Fitting a nanobody to a charged, partly hydrophobic face of a CdiI immunity protein

A protein surface that mixes carboxylates with large nonpolar side chains asks two things of a binder. The nonpolar groups need close cover, while any charged group that loses its water needs a polar partner in return. The helical site considered here, on a CdiI immunity protein domain-containing protein from Arthrobacter, posed this problem, with aspartates and glutamates lying among leucines, phenylalanines and a tryptophan.

The target sequence, possibly one domain of the full protein, was: MSVEWDAQQRDVVELVHSDGFQPWEVWVEYIAVAGNASEKAVADYIFGRGDLPQLERDLLDEGLKSLVEKEWDDQLPRFFQHVTRTNTGLEDR

The starting binder, a nanobody of 114 residues, was: DVQLQESGGGLVQAGGSLRLSCAASGSTSRIYIRGWWRQAPGKEREFVARISATGSTRLADSVKGRFTISIDSAENTLALQMNRLKPEDTAVYYCFAYAGINYWGQGTQVTVSS

The predicted pose of the binder on its target:
């Protein structure tokens, strides 16, 4: 059991933290691409408290692509309107 | 970190075409959204187009039917094909990538002369 996350898990943990995804949201998309792990196992993995077999990690990555796409599209009008001052990536260096 | 480098900008006559490219390097395994924004002089940066990691595309209404966004799967390179260019397309075009936070390129100038 490693306390240090590999790059795959670290990226997921950071994404979930930054976007505020709930475990059920992630799990639903992961099940949709034929994931087989329980919601609890997925929650433990995405919060850095547990592991998943490599196949399940890869399926979770696929589910996350769909989830992020939906959230990005929902935020696009707001992001478009506020590019200059409060949420521009130009100032987030 | 992700590094983005645009190329392909330049001066073109109205009605002409340009193809922009954006090479991504660094920690690119978790890029979920890639796309293009542009900023004309005196205006706020505006969305142009994005392609998701699932391959789904979205373009701004002002460029639909004229611009096409794609990824070269072999080279991790984002492209924007710009056809039937108009003077109002004149702007600095920025490549962006979303991987939990937004990453931006330095921009490439596109100038469309009448």
């Amino acid at each position: 059991m490693s306390v240090e996350w590999d790059a795959q898990q670290r990226d997921v943990v950071e994404l979930v933290h930054s976007d505020g995804f709930q475990p059920w949201e992630v799990w639903v998309e992961y099940i949709a691409v034929a994931g087989n792990a329980s919601e609890k196992a997925v929650a433990d993995y995405i919060f850095g408290r547990g592991d998943l077999p490599q196949l399940e990690r890869d399926l979770l990555d696929e589910g996350l692509k769909s989830l992020v796409e939906k959230e990005w599209d929902d935020q696009l009008p707001r992001f478009f309107q506020h590019v200059t001052r409060t949420n521009t990536g130009l100032e987030d260096r | 970190d992700v590094q983005l480098q645009e190329s392909g900008g330049g001066l073109v006559q109205a009605g002409g075409s340009l193809r922009l490219s954006c090479a991504a390097s660094g920690s690119t395994s978790r890029i979920y959204i890639r796309g293009w924004w542009r900023q004309a002089p005196g205006k706020e940066r505006e969305f142009v187009a994005r392609i998701s990691a699932t391959g789904s595309t979205r373009l701004a209404d002002s460029v639909k039917g004229r611009f096409t966004i794609s990824i070269d799967s072999a080279e991790n390179t984002l492209a924007l094909q710009m056809n039937r260019l108009k003077p109002e397309d004149t702007a600095v075009y920025y490549c962006f990538a979303y991987a939990g936070i937004n990453y931006w390129g330095q921009g490439t100038q596109v100038t469309v002369s009448s």

Every structure and outcome below came from a computer's prediction of the interface, and none was measured in a laboratory. Residues are numbered sequentially along each chain, without an antibody numbering scheme. Substitutions were always made in the nanobody, and each step was compared with the parent sequence, meaning the best design up to that point.

The first step put proline in place of Ser52, in CDR2, and was computed to be strongly unfavorable. The serine had rested against the target's Glu69 and formed a hydrogen bond with it, whereas the variant could not be placed on the target with confidence. Proline has no hydrogen bond donor and restricts the backbone, so it may have both removed that bond and distorted the loop.

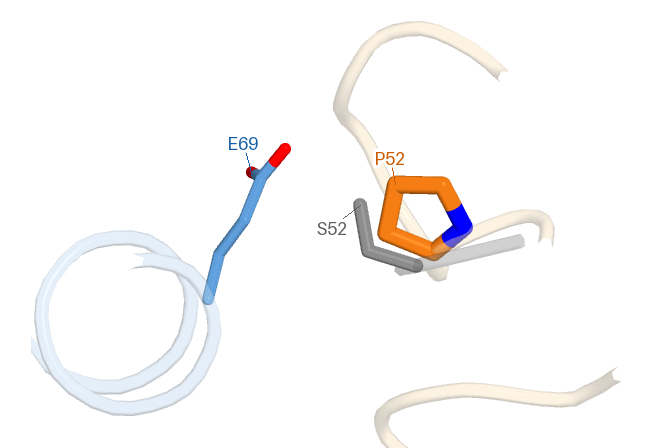
Proline in place of Ser52 near Glu69, with the old side chain in gray, the new one in orange and the target's residues in blue. In every panel, a dashed line is a polar contact in that particular model; a bond that most other predictions lack is treated as absent in the text.

Phenylalanine in place of Arg50, also in CDR2, was computed to be unfavorable by a wide margin. Arginine had done two jobs, lying against the target's Trp72 and forming a salt bridge with its Asp73. No reliable binding arrangement emerged for the variant. A phenyl ring can cover a tryptophan, but it offers a carboxylate no charged partner, which was a likely cost.

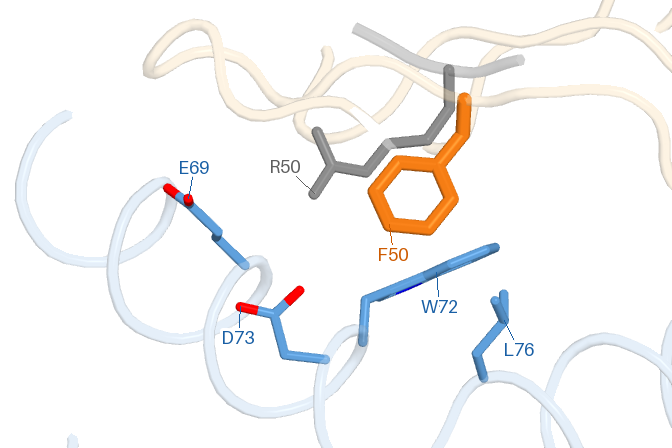
Phenylalanine in place of Arg50, with the target's Glu69, Trp72, Asp73 and Leu76.

With tryptophan in place of Tyr32, in CDR1, the computed result was very unfavorable. The tyrosine had nestled among the target's Leu15, Leu64, Lys65 and Val68, and the variant's position on the target was uncertain. Both side chains are aromatic, so the larger indole may simply have been the wrong shape for this mostly nonpolar patch.

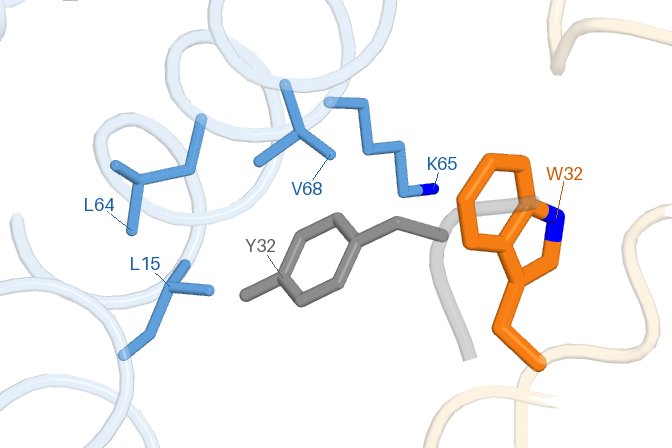
Tryptophan in place of Tyr32, overlaid on the parent's pose beside the target's Leu15, Leu64, Lys65 and Val68.

Proline in place of Arg50 was computed to be unfavorable, though less severely than phenylalanine. Again no dependable model of the complex resulted. Proline has neither the reach to cover the target's Trp72 nor the charge to pair with Asp73. The contacts did not explain why it cost less than the aromatic ring.

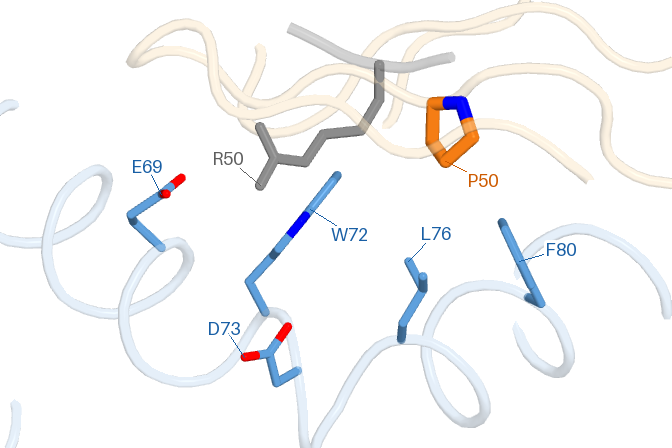
Proline in place of Arg50, with the target's Glu69, Trp72, Asp73, Leu76 and Phe80.

The next step, glutamate in place of Thr54 in CDR2, was computed to be highly unfavorable. Threonine had leaned on the target's Lys65 and made a hydrogen bond to Glu69, while the variant found no well-defined placement. Although glutamate might have paired with the lysine, it also put a negative charge where a hydroxyl had met a carboxylate, and repulsion from Glu69 plausibly dominated.

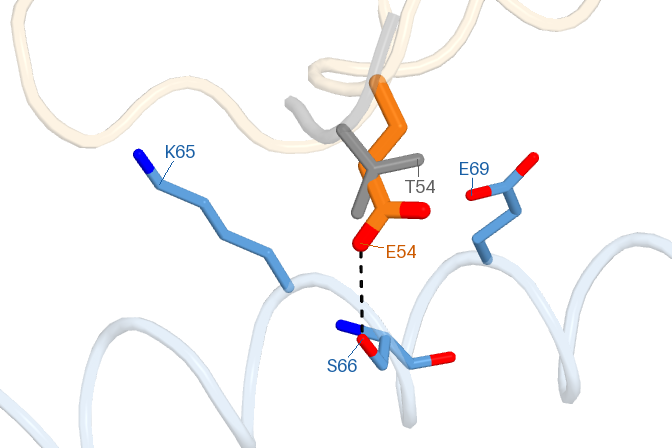
Glutamate in place of Thr54, near the target's Lys65, Ser66 and Glu69.

Arginine in place of Gly100, in CDR3, was computed to be favorable. Glycine had offered only a backbone hydrogen bond to the target's Ser18. That bond gave way to packing against Glu14 and Leu15 and a salt bridge with Glu14. Arginine probably suited this spot because its hydrocarbon stem could cover the leucine while its charged tip met the acid. This variant became the parent sequence.

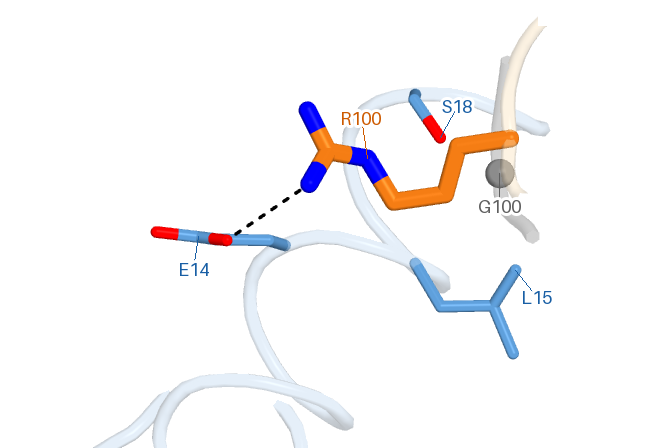
Arginine in place of Gly100, with the target's Glu14, Leu15 and Ser18.

A strongly unfavorable result was computed for alanine in place of Phe96, in CDR3. The phenyl ring had packed against the target's Trp72, and without it the complex was not confidently predicted. A methyl group covers far less surface than a ring, so the substitution probably left a gap beside the tryptophan.

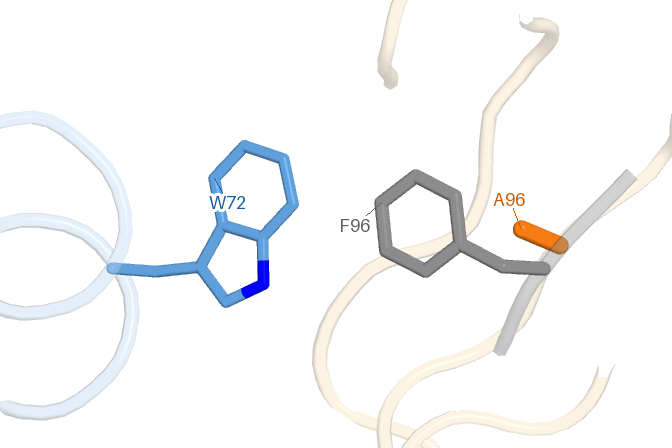
Alanine in place of Phe96, beside the target's Trp72.

Tryptophan in place of Ile33, in CDR1, was computed to be markedly unfavorable. Isoleucine had been another of the side chains touching the target's Trp72, and the variant had no trustworthy pose. With several nanobody residues already gathered around that tryptophan, there may have been no room for an indole.

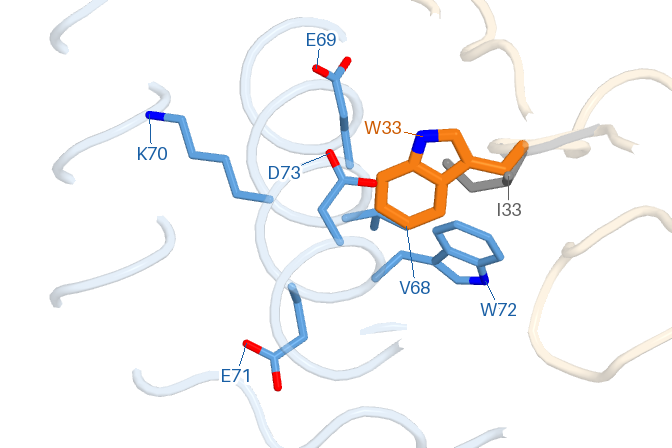
Tryptophan in place of Ile33, overlaid on the parent's pose beside the target's stretch from Val68 to Asp73.

When glycine was put in place of Arg58, in CDR2, the step was computed to be very unfavorable. This arginine had joined Arg50 in forming salt bridges to the target's Asp73. The variant could not be reliably positioned. Glycine removes the whole side chain and loosens the backbone, so the loss could not be assigned to charge alone.

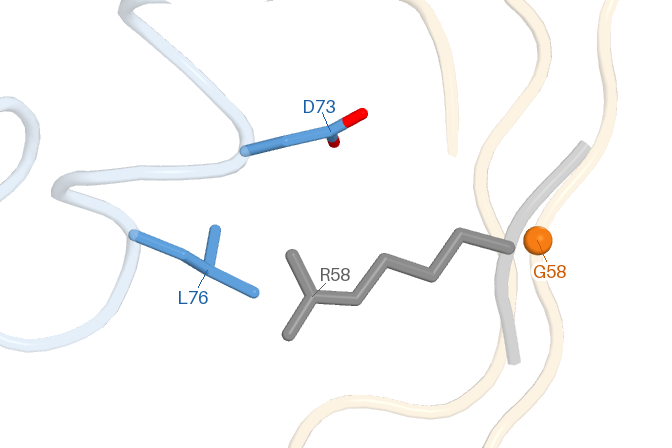
Glycine in place of Arg58, near the target's Asp73 and Leu76.

Leucine in place of Phe96 was computed to be unfavorable, and heavily so. Where phenylalanine had lain against the target's Trp72, leucine gave no convincing complex. Taken with the alanine result, this suggested that nonpolar character was insufficient and that the position needed the broad, flat face of a ring.

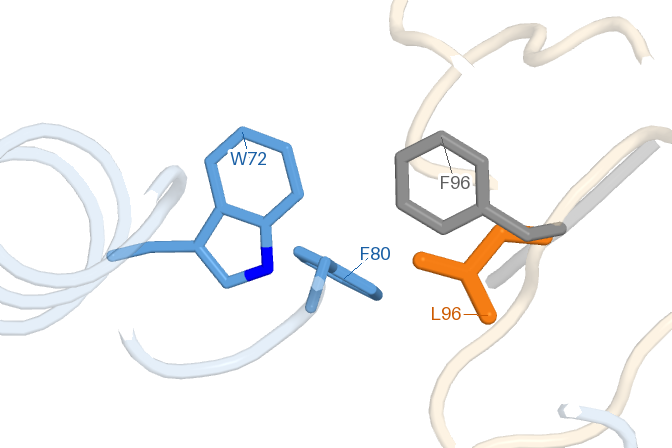
Leucine in place of Phe96, overlaid on the parent's pose with the target's Trp72 and Phe80.

For tyrosine in place of Arg58, the computed outcome was unfavorable, though milder than for glycine. The salt bridge to the target's Asp73 disappeared, and the ring packed against Leu76 instead. In this parent sequence, the nonpolar contact apparently made up for only part of what arginine had supplied.

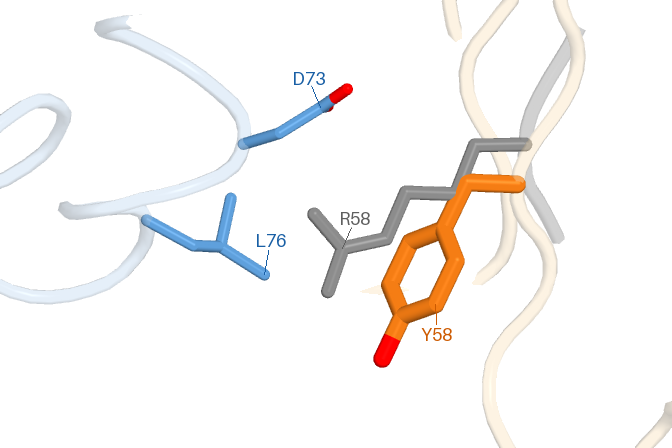
Tyrosine in place of Arg58, with the target's Asp73 and Leu76.

Leucine in place of Ile33 was computed to be sharply unfavorable. Isoleucine's contact with the target's Trp72 gave way to an uncertain placement of the whole nanobody. The two residues are isomers that differ in where they branch. Since both leucine and tryptophan fared badly, the position seemed to depend on isoleucine's particular shape, either for meeting the target or for supporting the loop.

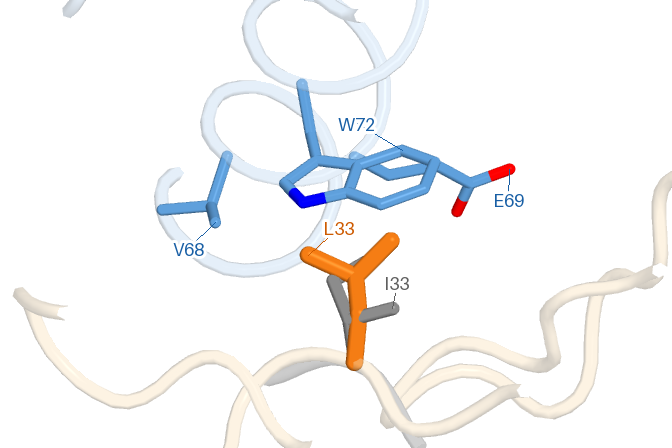
Leucine in place of Ile33, near the target's Val68, Glu69 and Trp72.

Tyrosine in place of Phe96 was computed to be strongly favorable. The ring still packed against the target's Trp72 and now made a hydrogen bond to it as well. The nanobody also shifted on the target, bringing its framework residue Trp37 against Trp72 and its Phe47 against the target's Phe80. Unlike alanine and leucine, tyrosine kept the aromatic face, and the gain probably reflected both the added hydroxyl and the wider framework contact. The substitution was carried forward alongside Arg100.

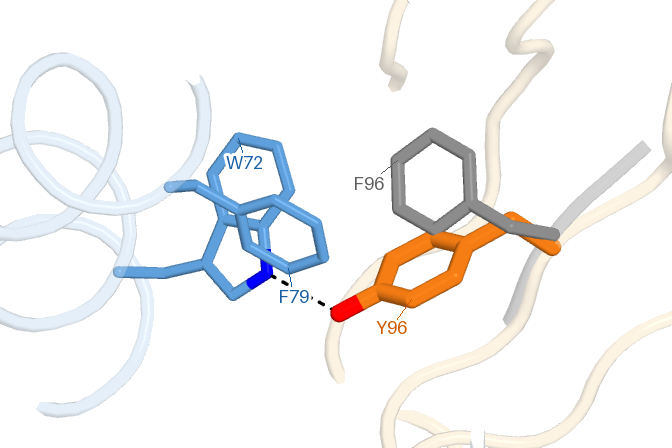
Tyrosine in place of Phe96, with the target's Trp72 and Phe79.

One step combined proline in place of Arg30, leucine in place of Arg58 and arginine in place of Ile101, and the set was computed to be favorable. In CDR1, Pro30 kept the packing against the target's Asp11 but lost the salt bridge to it. Leu58 only grazed Asp73 and Leu76, where arginine had made a salt bridge and a packing contact, respectively. In CDR3, Ile101 had brushed the target's Thr88, and Arg101 made no persistent contact. These contacts did not account for the gain, and no single substitution could be credited. The result did show that a salt bridge from position 58 was dispensable in this setting. All three passed into the parent sequence.

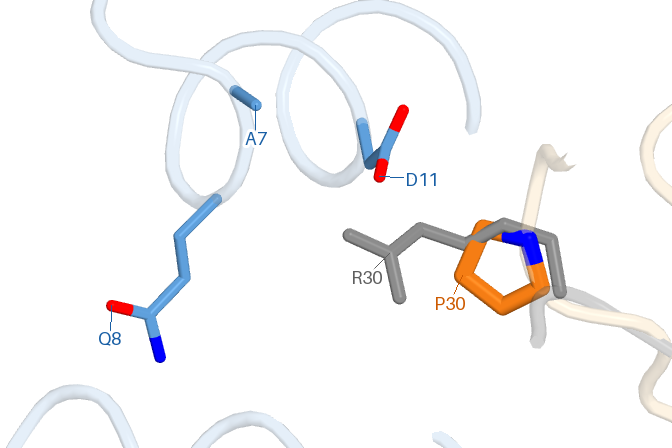
Proline in place of Arg30, near the target's Ala7, Gln8 and Asp11.

Aspartate in place of Ser56, phenylalanine in place of Tyr96 and proline in place of Asn102 were together computed to be very unfavorable. Ser56 had been in slight contact with the target's Glu69, Tyr96 had packed against and hydrogen bonded to Trp72, and Asn102 had had no lasting partner. The variant yielded no reliable complex. Removing the tyrosine hydroxyl reversed an earlier gain, but an acid near Glu69 or a proline in CDR3 could also have contributed.

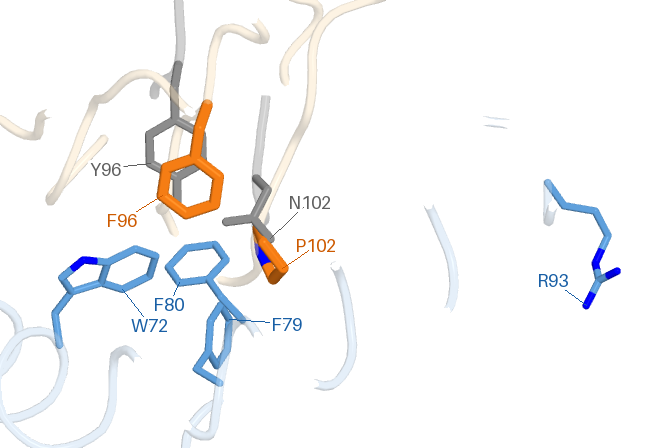
Phenylalanine in place of Tyr96 and proline in place of Asn102, with the target's Trp72, Phe79, Phe80 and Arg93.

Threonine in place of Arg50 was computed to be strongly unfavorable. By now the arginine packed against the target's Glu69 and Trp72 and formed salt bridges with both Glu69 and Asp73. With threonine, the pose was left in doubt. Like phenylalanine and proline, it lacked the long, positively charged side chain that seemed necessary to span these acids.

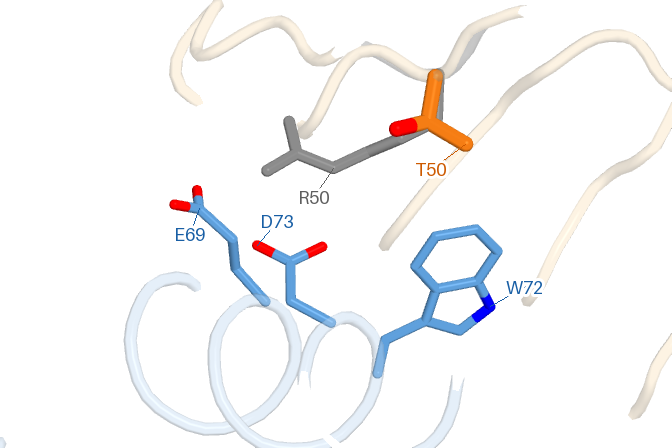
Threonine in place of Arg50, overlaid on the parent's pose with the target's Glu69, Trp72 and Asp73.

Glycine in place of Ser29, in CDR1, was computed to be essentially neutral. Both residues made only glancing contact with the target's Asp11, so the serine side chain appeared to contribute little. The parent sequence kept its serine.

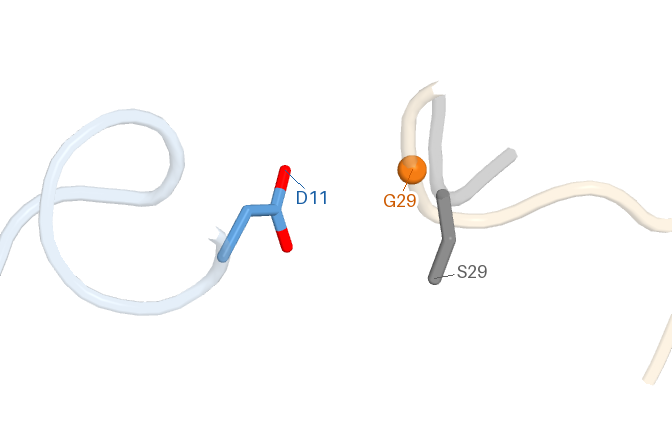
Glycine in place of Ser29, near the target's Asp11.

A step with isoleucine in place of Arg50, isoleucine in place of Thr54 and glutamine in place of Asn102 was computed to be unfavorable by a large margin. The variant had no clear placement. It lacked the arginine that had bridged the target's Glu69 and Asp73 and covered Trp72, as well as the threonine that had touched Lys65 and hydrogen bonded to Glu69. Asn102 had had no steady contact to lose. Depriving the acids of polar partners was a plausible cause, although the three effects could not be separated.

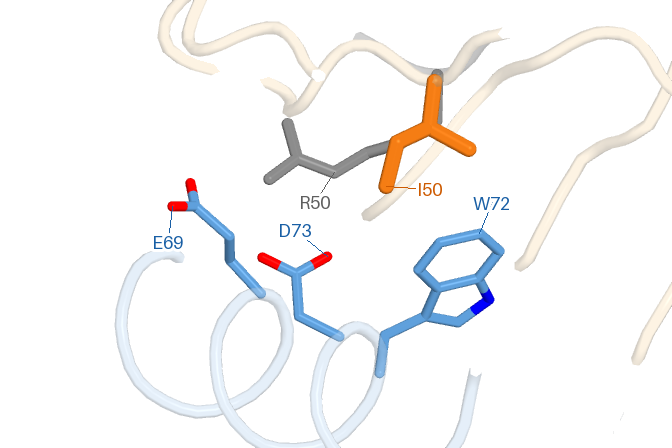
Isoleucine in place of Arg50, overlaid on the parent's pose with the target's Glu69, Trp72 and Asp73.

With glutamine in place of Ser29, the computed outcome was about unchanged. The longer side chain, like serine, scarcely reached the target's Asp11. Elsewhere, the nanobody's Trp37 lost its packing against the target's Leu76 and Phe79, and Arg50 its packing against Glu69, without an evident overall cost. Position 29 again appeared tolerant, and the substitution was not retained.

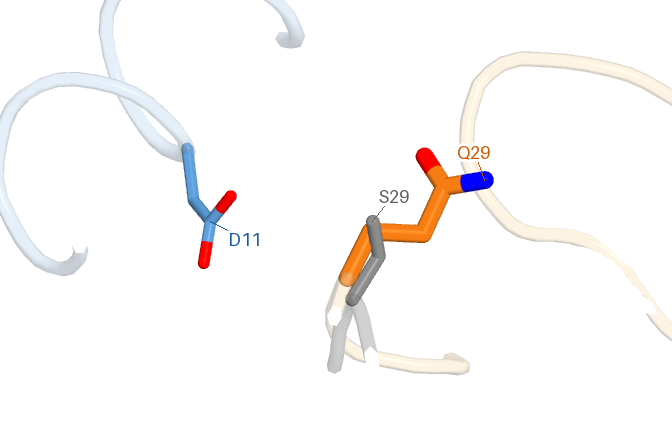
Glutamine in place of Ser29, near the target's Asp11.

The best design overall was the parent sequence carrying Pro30, Leu58, Tyr96, Arg100 and Arg101. It was computed to be far more favorable than the starting nanobody, and its interface was predicted with confidence.

Its sequence was: DVQLQESGGGLVQAGGSLRLSCAASGSTSPIYIRGWWRQAPGKEREFVARISATGSTLLADSVKGRFTISIDSAENTLALQMNRLKPEDTAVYYCYAYARRNYWGQGTQVTVSS

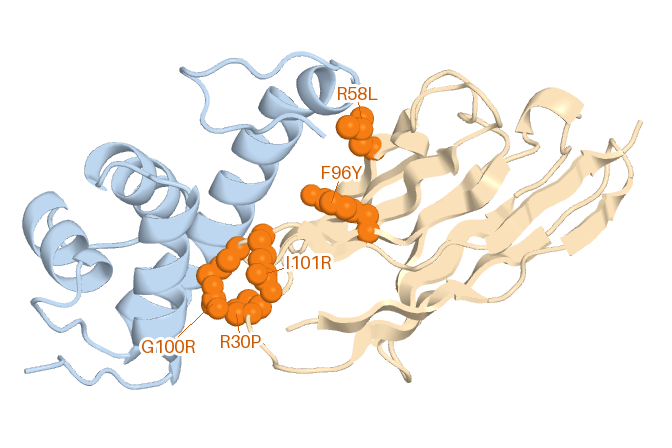
The final complex, with the target in pale blue, the nanobody in pale orange and the side chains that differ from the start as orange spheres.

The predictions favored a binder built closely around the target's Trp72. They preferred tyrosine at position 96, for its ring and hydrogen bond, and isoleucine at 33, with Arg50 and Tyr98 completing the cover. The framework aromatics Trp37 and Phe47, untested by substitution, extended this contact over the target's Leu76, Phe79 and Phe80. On the patch formed by the target's Leu15, Lys65 and Val68, tyrosine at position 32 was preferred to tryptophan.

For the target's acids, the predictions favored positive charges and hydroxyls in particular places. Arg50 paired with Glu69 and Asp73, Arg100 reached Asp11 and Glu14, Ser52 and Thr54 hydrogen bonded to Glu69, and Tyr98 did so to Asp19. Position 29 tolerated change, and the arginines at 30 and 58 could be given up in one combination, although replacing Arg58 alone was costly. The choices computed to work against binding were an uncharged residue at 50, proline at 52, an acid at 54 facing Glu69, extra bulk at 32 or 33, leucine at 33 and the loss of the aromatic ring at 96.